Design review of an antibody Fv against an Oxymonadida SUI1 domain-containing protein

An arginine on a helix marked the binding site on this SUI1 domain-containing protein from Oxymonadida. Beside it lay a largely hydrophobic patch, bordered by the end of another helix and the loop that followed. All structures and binding outcomes described here were computed, and none should be taken as an experimental finding.

Target sequence: MSTNIPGITQVDPFKSEIEETAAGADGLIHLRVQNRVGKKKVTTITGFNDMVNFDAVLKRLQKDFNCGGSIVDDKEFGRVLRVNGDFRDQLKKFLVDNGMVHENQIKIHVG

Starting design: VH: DVQLQESGPGLVKPSQSLSLTCTVTGYSITDYGLWNWIRQFPGNELEWMGYINQFDMTSYNPSLKSRISITRDTSKNQFFLQLNPVTTEDTATYYCARADTKNYLLDYWGQGTLVTVSA VL: DIKMTQSPSLMSASPGEKVTMTCSASSSVNKLYWYQQKPRSSPKPWIYLTSNLASGVPARFSGSGSGTSYSLTISSMEAEDAATYYCQQYSGLYYTFGAGTKLEIK

Computed backbone of the complex, before any changes:
Amino acid sequence: MSTNIPGITQVDPFKSEIEETAAGADGLIHLRVQNRVGKKKVTTITGFNDMVNFDAVLKRLQKDFNCGGSIVDDKEFGRVLRVNGDFRDQLKKFLVDNGMVHENQIKIHVG
Amino acid sequence: DVQLQESGPGLVKPSQSLSLTCTVTGYSITDYGLWNWIRQFPGNELEWMGYINQFDMTSYNPSLKSRISITRDTSKNQFFLQLNPVTTEDTATYYCARADTKNYLLDYWGQGTLVTVSA
Amino acid sequence: DIKMTQSPSLMSASPGEKVTMTCSASSSVNKLYWYQQKPRSSPKPWIYLTSNLASGVPARFSGSGSGTSYSLTISSMEAEDAATYYCQQYSGLYYTFGAGTKLEIK
Repeated sequence: MSTNIPGITQVDPFKSEIEETAAGADGLIHLRVQNRVGKKKVTTITGFNDMVNFDAVLKRLQKDFNCGGSIVDDKEFGRVLRVNGDFRDQLKKFLVDNGMVHENQIKIHVG
Repeated sequence: DVQLQESGPGLVKPSQSLSLTCTVTGYSITDYGLWNWIRQFPGNELEWMGYINQFDMTSYNPSLKSRISITRDTSKNQFFLQLNPVTTEDTATYYCARADTKNYLLDYWGQGTLVTVSA
Repeated sequence: DIKMTQSPSLMSASPGEKVTMTCSASSSVNKLYWYQQKPRSSPKPWIYLTSNLASGVPARFSGSGSGTSYSLTISSMEAEDAATYYCQQYSGLYYTFGAGTKLEIK
């Protein structure tokens, strides 16, 4: 994305040509499920931009989904939010309902 | 019974900053909701300005993106509009409103506050 | 950016008449809303998600449409229905309003 905005100096912190969402530079949030020991599943969310308040999001998800979870830093995926269980569809709805991303910015990966 | 009430100066000079407060009672702004600012010009046109959610994420009307800031103070259950700089074209009645996150309806509106921008 | 066009901008109806007003979008939308506003009052939610009546809205009101074309219908005009009606869409994190249809009683 170009940072050249007509009539704006490069030091104006309020100017942007791109739409700001929770998605980071590649514009996509990825929802994946990983199988764990004992048929347990973990859903991961990757692709958040740096400005997302991960702790607040996780706290709300744990309350509303009655699940455990964590935030980890991954060398490949950066900051990863994890919730215990398969919540891919519910997480998509949660992110869209809270006005965080466009529906077309979410990719649900099949197992 | 959710209630929203706008407050702030009714007169602002061009090139200065417009700052408004929305005070919410009967519902926590840290719970589900999109907390919106909407304005109505003297010709009755409505313009959505932006919202803030429970996670402090914002969405702004692209036409205002360079001038607008929406923030909140959860300890006072308030959210704020700042528009800087303003011109006489920003003269309008300013509303705050909640959107329901289930259906996105703007279901509760404040009574509105008139802001006049003039020298 | 999606533009919403309402037609007509002004109309009148006698008590008992059927009233239909329209709302057109510059591209397809799927979340369409209507608000009623009377003088010196804030807009009130009226119809949500195309066809659902908001709380307290009389049954003589209905909404319909899809894609780029939507309408609000009053089956039998009453004096209290005189107001301005705004359509509005929500998509992709933002809201867009139409310019309104002012409905007067004859």

Binder residues carry H: for the heavy chain or L: for the light chain, and target residues have no prefix. Numbering is sequential along each chain and follows no antibody scheme.

At the start, CDR-H1 met the arginine, Arg60, through the H:Thr30 backbone, a salt bridge from H:Asp31 and the ring of H:Tyr32. CDR-H2 covered the adjoining patch, CDR-H3 reached Asp97, and CDR-L3 lay along the loop from Gly99 to His102. Each trial was compared with the working design, the best one up to that point.

For the H:M57V variant, the predicted binding affinity improved. In CDR-H2, methionine had rested against Thr21 and Met100. Valine kept Met100 and met Ala22 and Val52 as the pose shifted, while H:Asp56 came against target Asn53. The shift cost hydrogen bonds from H:Gln54 to Arg60 and from H:Lys65 to the Ile18 backbone, along with the contact between L:Leu93 and Met100. A shorter hydrophobic side chain probably let the loop settle more snugly. The change was carried forward.

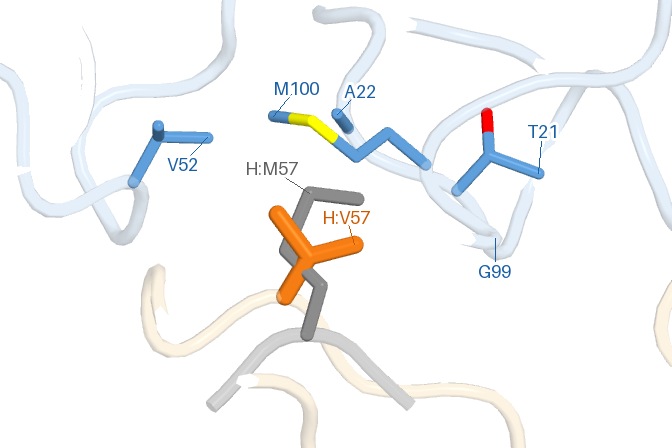
H:M57V near Thr21, Ala22, Val52 and Met100, with the old side chain gray, the new one orange and target residues blue. Each close-up shows one of several predicted models, with close polar atoms joined by dashes; only those that persist from model to model count as bonds in the text.

The flag on H:F55W + L:S91D was a possible affinity loss, predicted to be large. H:Phe55 in CDR-H2 had nestled among Ala56, Val57, Arg60, Phe94, Asn98 and Met100 of the target, whereas L:Ser91 in CDR-L3 had no lasting contact. The variant could not be placed reliably. Tryptophan may have been too bulky for the patch, though its effect could not be separated from that of the new charge. Both changes were dropped.

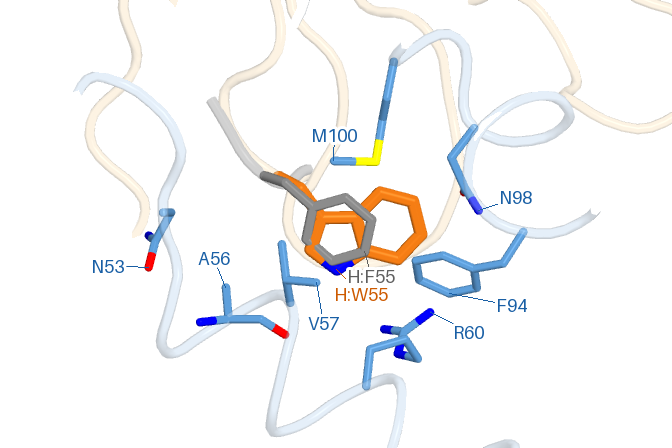
H:F55W laid onto the earlier pose, among target Val57, Arg60, Phe94 and Met100.

The H:V57N + H:T101I variant was weighed against the working design, and its modelled binding was judged far worse. H:Val57 had sat against Ala22, Val52 and Met100, while H:Thr101 in CDR-H3 had only grazed Asp97 and Asn98. No dependable pose emerged. A polar amide plausibly suited those nonpolar neighbors of H:Val57 poorly, but the isoleucine could also have contributed. Neither was kept.

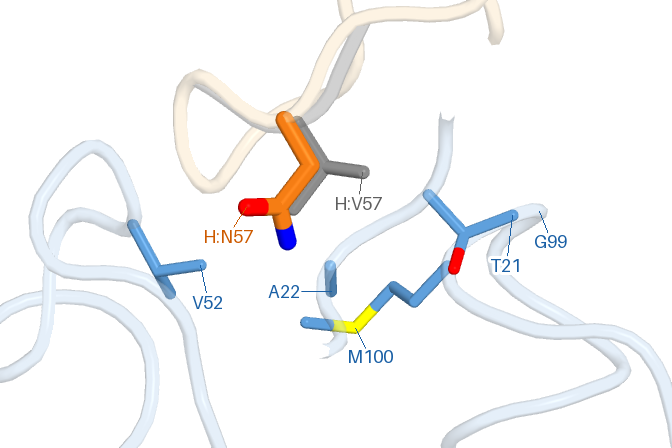
H:V57N laid onto the earlier pose, beside target Ala22, Val52 and Met100.

As I read the prediction, H:Y51L was a large loss for binding. This CDR-H2 tyrosine had leaned on Gly99 and hydrogen-bonded to its backbone, and leucine made no consistent contact with the target. Being shorter and without a hydroxyl, it presumably could neither reach the loop nor satisfy its backbone. The tyrosine stayed.

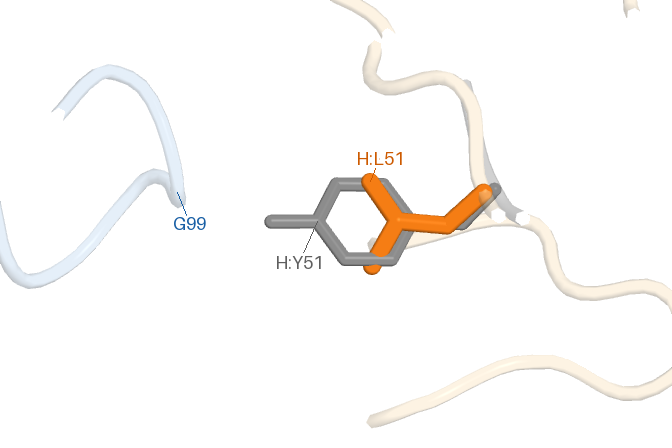
H:Y51L with target Gly99.

Relative to the working design, H:Y104K seemed to favor complex formation in the model. Both residues at this CDR-H3 position hydrogen-bonded to the Asp97 backbone. Nearby, H:Thr101 settled against Asn98, although H:Lys102 came close to the similarly charged Lys93. A flexible, positive side chain may have suited the acidic helix end around Asp97, even without a salt bridge. The change joined the working design.

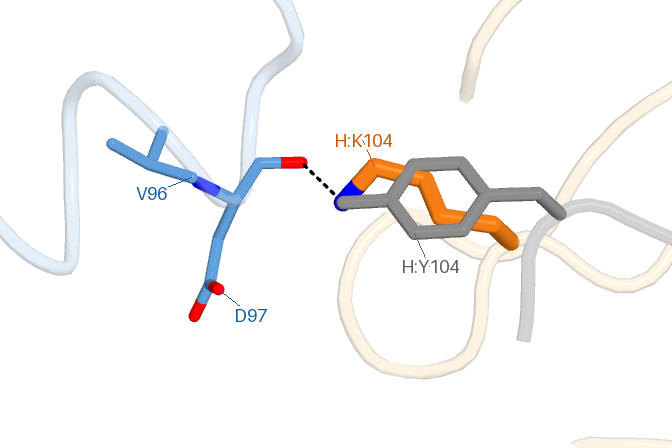
H:Y104K beside target Val96 and Asp97.

For the H:T101E variant, the computed affinity declined. Threonine's contact with Asn98 gave way to a glutamate contact with Asp97, and H:Lys102 was no longer near Lys93. Bringing acidic side chains together may have cost more than that relief was worth in this setting. The working design was unchanged.

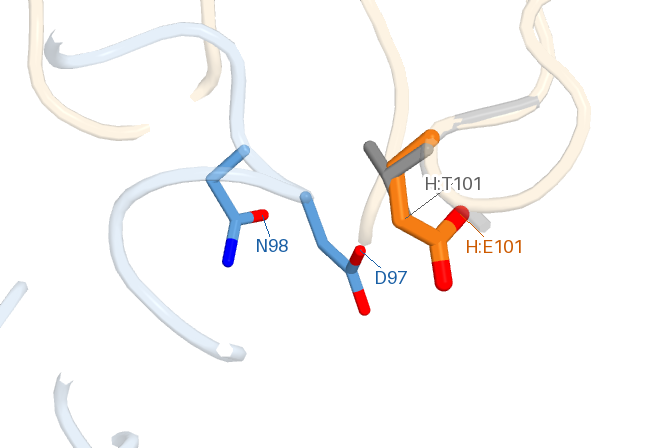
H:T101E beside target Asp97 and Asn98.

The predictions flagged H:Q54P + H:T101E as a possible affinity gain. In CDR-H2, glutamine's hydrogen bond to Asn98 disappeared, and proline only brushed Ala56 and Arg60. The glutamate again lay against Asp97. H:Leu34 gained contact with Asn98, and H:Asp31 traded its salt bridge with Arg60 for a hydrogen bond from its own backbone. Since H:T101E alone had done worse, the comparison pointed to the proline, perhaps through stiffening the loop, although it was never tried without the glutamate. Both changes were carried forward.

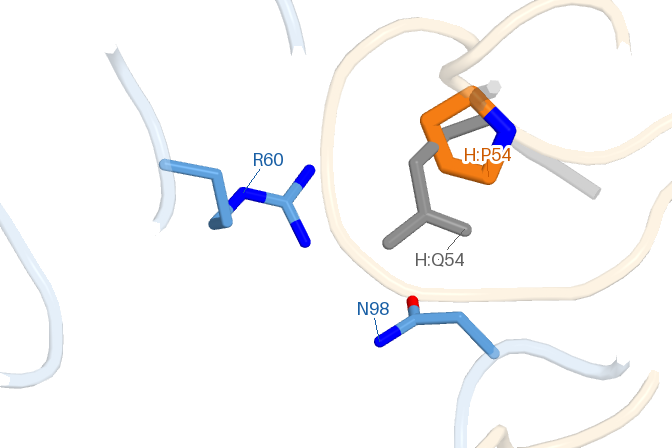
H:Q54P with target Arg60 and Asn98.

To my eye, H:Y60A + L:G92H was a non-event for predicted binding. Alanine gave up the faint CDR-H2 contact of H:Tyr60 with Glu20. In CDR-L3, where glycine had just skimmed His102, histidine hydrogen-bonded to it and also pressed against Phe14 and Ile18. Framework H:Lys65 gained a salt bridge with Glu20. The added contacts did not explain the level result, and the pair was set aside.

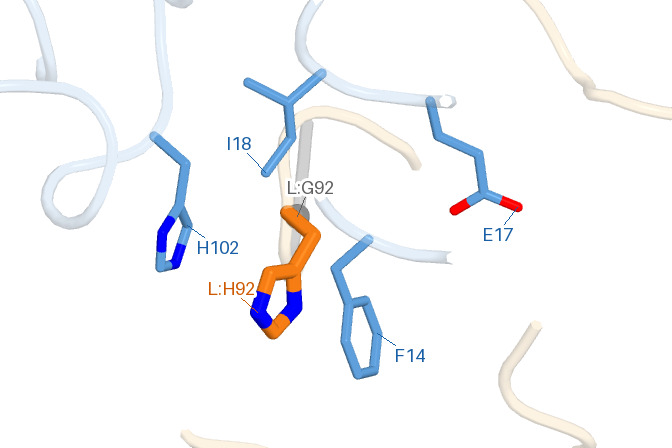
L:G92H among target Phe14, Glu17, Ile18 and His102.

Compared with the working design, H:F55A was predicted to strongly disfavor complex formation. Phenylalanine had filled the patch beside Arg60 while its backbone hydrogen-bonded to that of target Asn53. With alanine, the model found no trustworthy arrangement, most likely because a methyl group left that surface uncovered. The change was discarded.

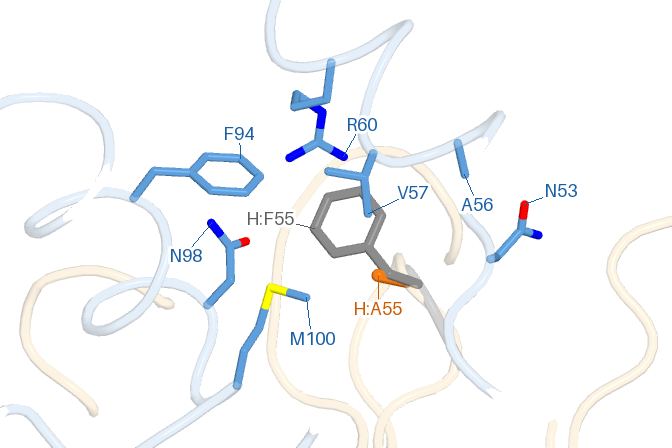
H:F55A laid onto the earlier pose, with target Asn53, Arg60, Phe94 and Met100.

For the H:V57Y variant, the expected affinity declined. Tyrosine retained valine's contacts with Ala22 and Met100, added Thr21 and Gly99, and hydrogen-bonded to the Glu20 backbone, while H:Lys65 formed a salt bridge with Glu20. However, the pose moved and H:Phe55 lost touch with Met100. The larger ring seemed to gain its contacts at the expense of the phenylalanine's fit, and valine was retained.

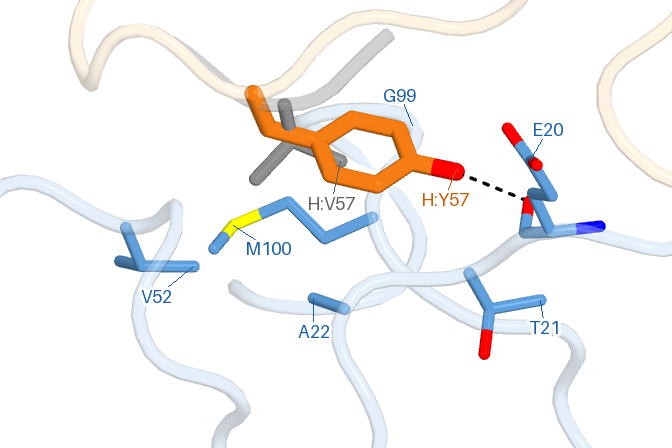
H:V57Y near target Glu20, Thr21, Ala22, Gly99 and Met100.

The flag on H:F55L was a possible affinity loss, and a large one in the model. No well-defined pose replaced the one in which phenylalanine had spanned the patch from Ala56 to Met100. Leucine is also hydrophobic, so this result, taken with the alanine trial, suggested that the ring's size and flat shape mattered. Phenylalanine remained.

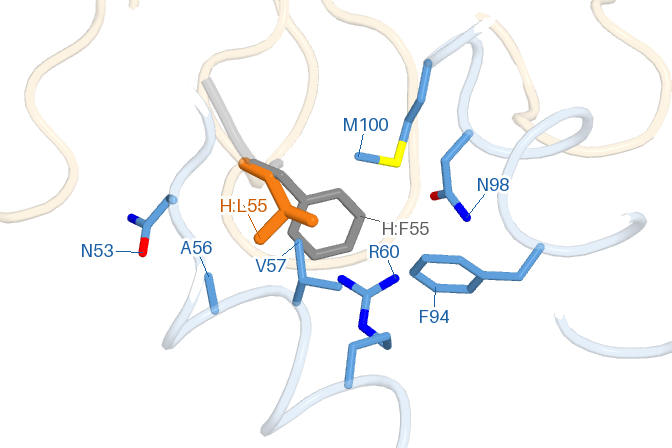
H:F55L laid onto the earlier pose, among target Ala56, Arg60, Phe94 and Met100.

The H:T58K variant was assessed against the working design, and its predicted binding was judged about equivalent. This CDR-H2 threonine had made glancing contact with Glu20, and lysine did little more with Glu20 and Thr21, forming no salt bridge. H:Asp56 lost its hydrogen bond to target Asn53. The position appeared peripheral, and the change was not adopted.

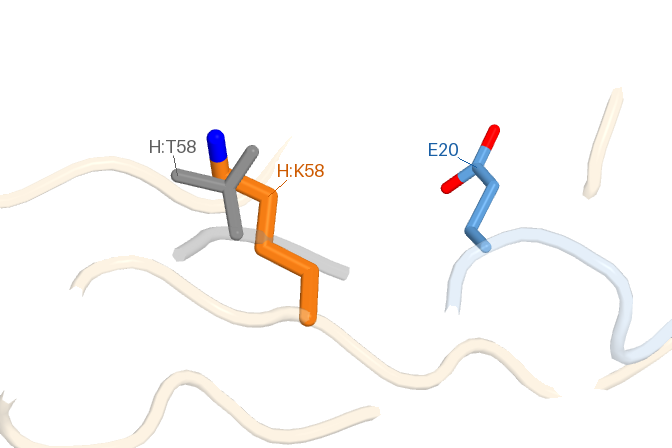
H:T58K beside target Glu20.

The way I saw it, H:Y32F was a loss for modelled binding. The CDR-H1 tyrosine had lain against Arg60 and Asp64 and hydrogen-bonded to the latter. Phenylalanine kept only Arg60, and a new contact between H:Val57 and Thr21 did not compensate. As the residues differ only by a hydroxyl, the bond to Asp64 was the likely reason. Tyrosine was kept.

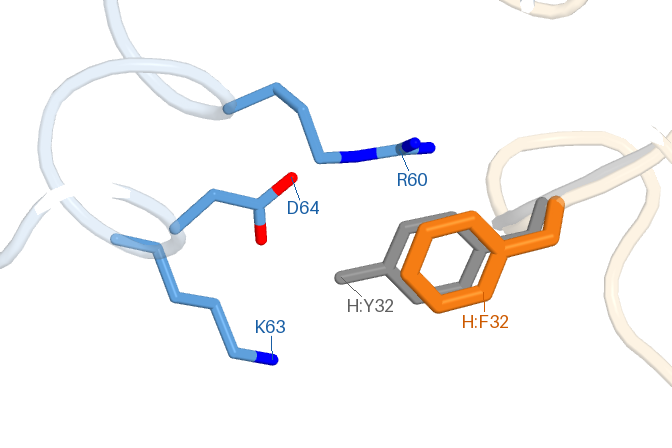
H:Y32F with target Arg60, Lys63 and Asp64.

Relative to the working design, H:Y60N seemed to leave predicted complex formation about the same. Tyrosine had scarcely reached Glu20, whereas asparagine rested against it and hydrogen-bonded through both backbone and side chain. Such bonds at the rim may simply have replaced bonds to water. The change was left out.

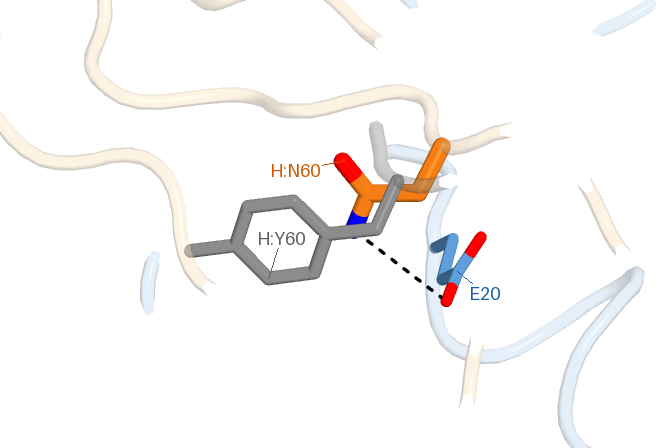
H:Y60N beside target Glu20.

For the H:D31T variant, the computed affinity declined. The backbone hydrogen bond from this CDR-H1 position to Arg60 survived, but neighboring H:Tyr32 lost its packing against Asp64. Aspartate may have helped position the loop, or offered longer-range attraction to the arginine. It stayed in place.

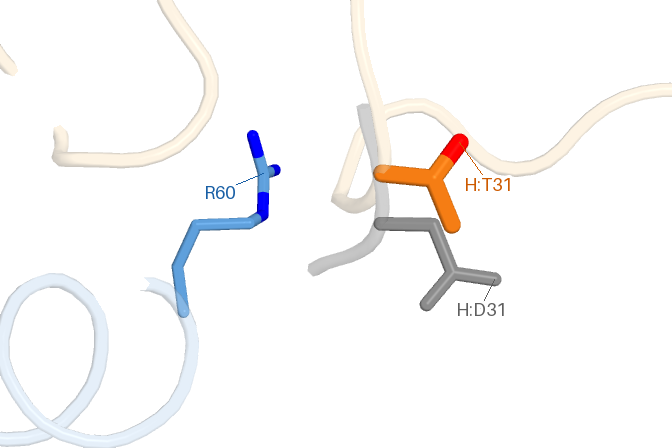
H:D31T beside target Arg60.

The best design overall carried H:Q54P + H:M57V + H:T101E + H:Y104K. Its predicted binding was far better than that of the starting design, and its interface was modelled with confidence.

Final design: VH: DVQLQESGPGLVKPSQSLSLTCTVTGYSITDYGLWNWIRQFPGNELEWMGYINPFDVTSYNPSLKSRISITRDTSKNQFFLQLNPVTTEDTATYYCARADEKNKLLDYWGQGTLVTVSA VL: DIKMTQSPSLMSASPGEKVTMTCSASSSVNKLYWYQQKPRSSPKPWIYLTSNLASGVPARFSGSGSGTSYSLTISSMEAEDAATYYCQQYSGLYYTFGAGTKLEIK

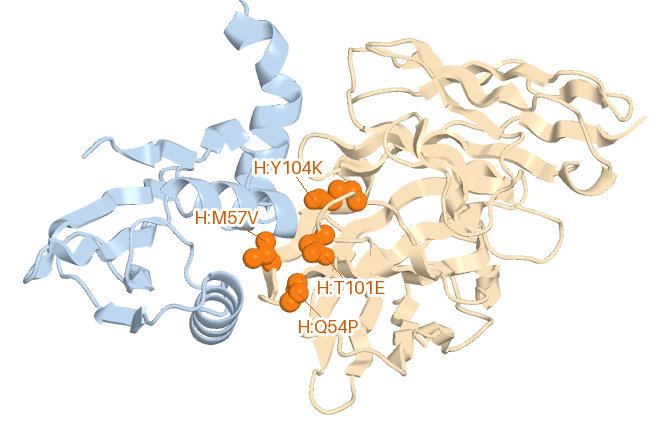
The whole final complex, with the target pale blue, the binder pale orange and side chains that differ from the start as orange spheres.

The predictions favored an interface carried by aromatic residues: H:Phe55 in the patch between Arg60, Phe94 and Met100, H:Tyr51 reaching the Gly99 backbone, and H:Tyr32 offering its hydroxyl to Asp64. Around them, they preferred aspartate at H:31, a compact hydrophobic residue at H:57 and lysine at H:104. Proline at H:54 was favored together with glutamate at H:101, while that glutamate alone was not. They argued against shrinking H:Phe55, possibly against enlarging it, and against replacing either tyrosine with a nonpolar residue or putting a bulky ring at H:57. Extra contacts at the rim, near Glu20 and His102, brought no net predicted benefit in the variants tried.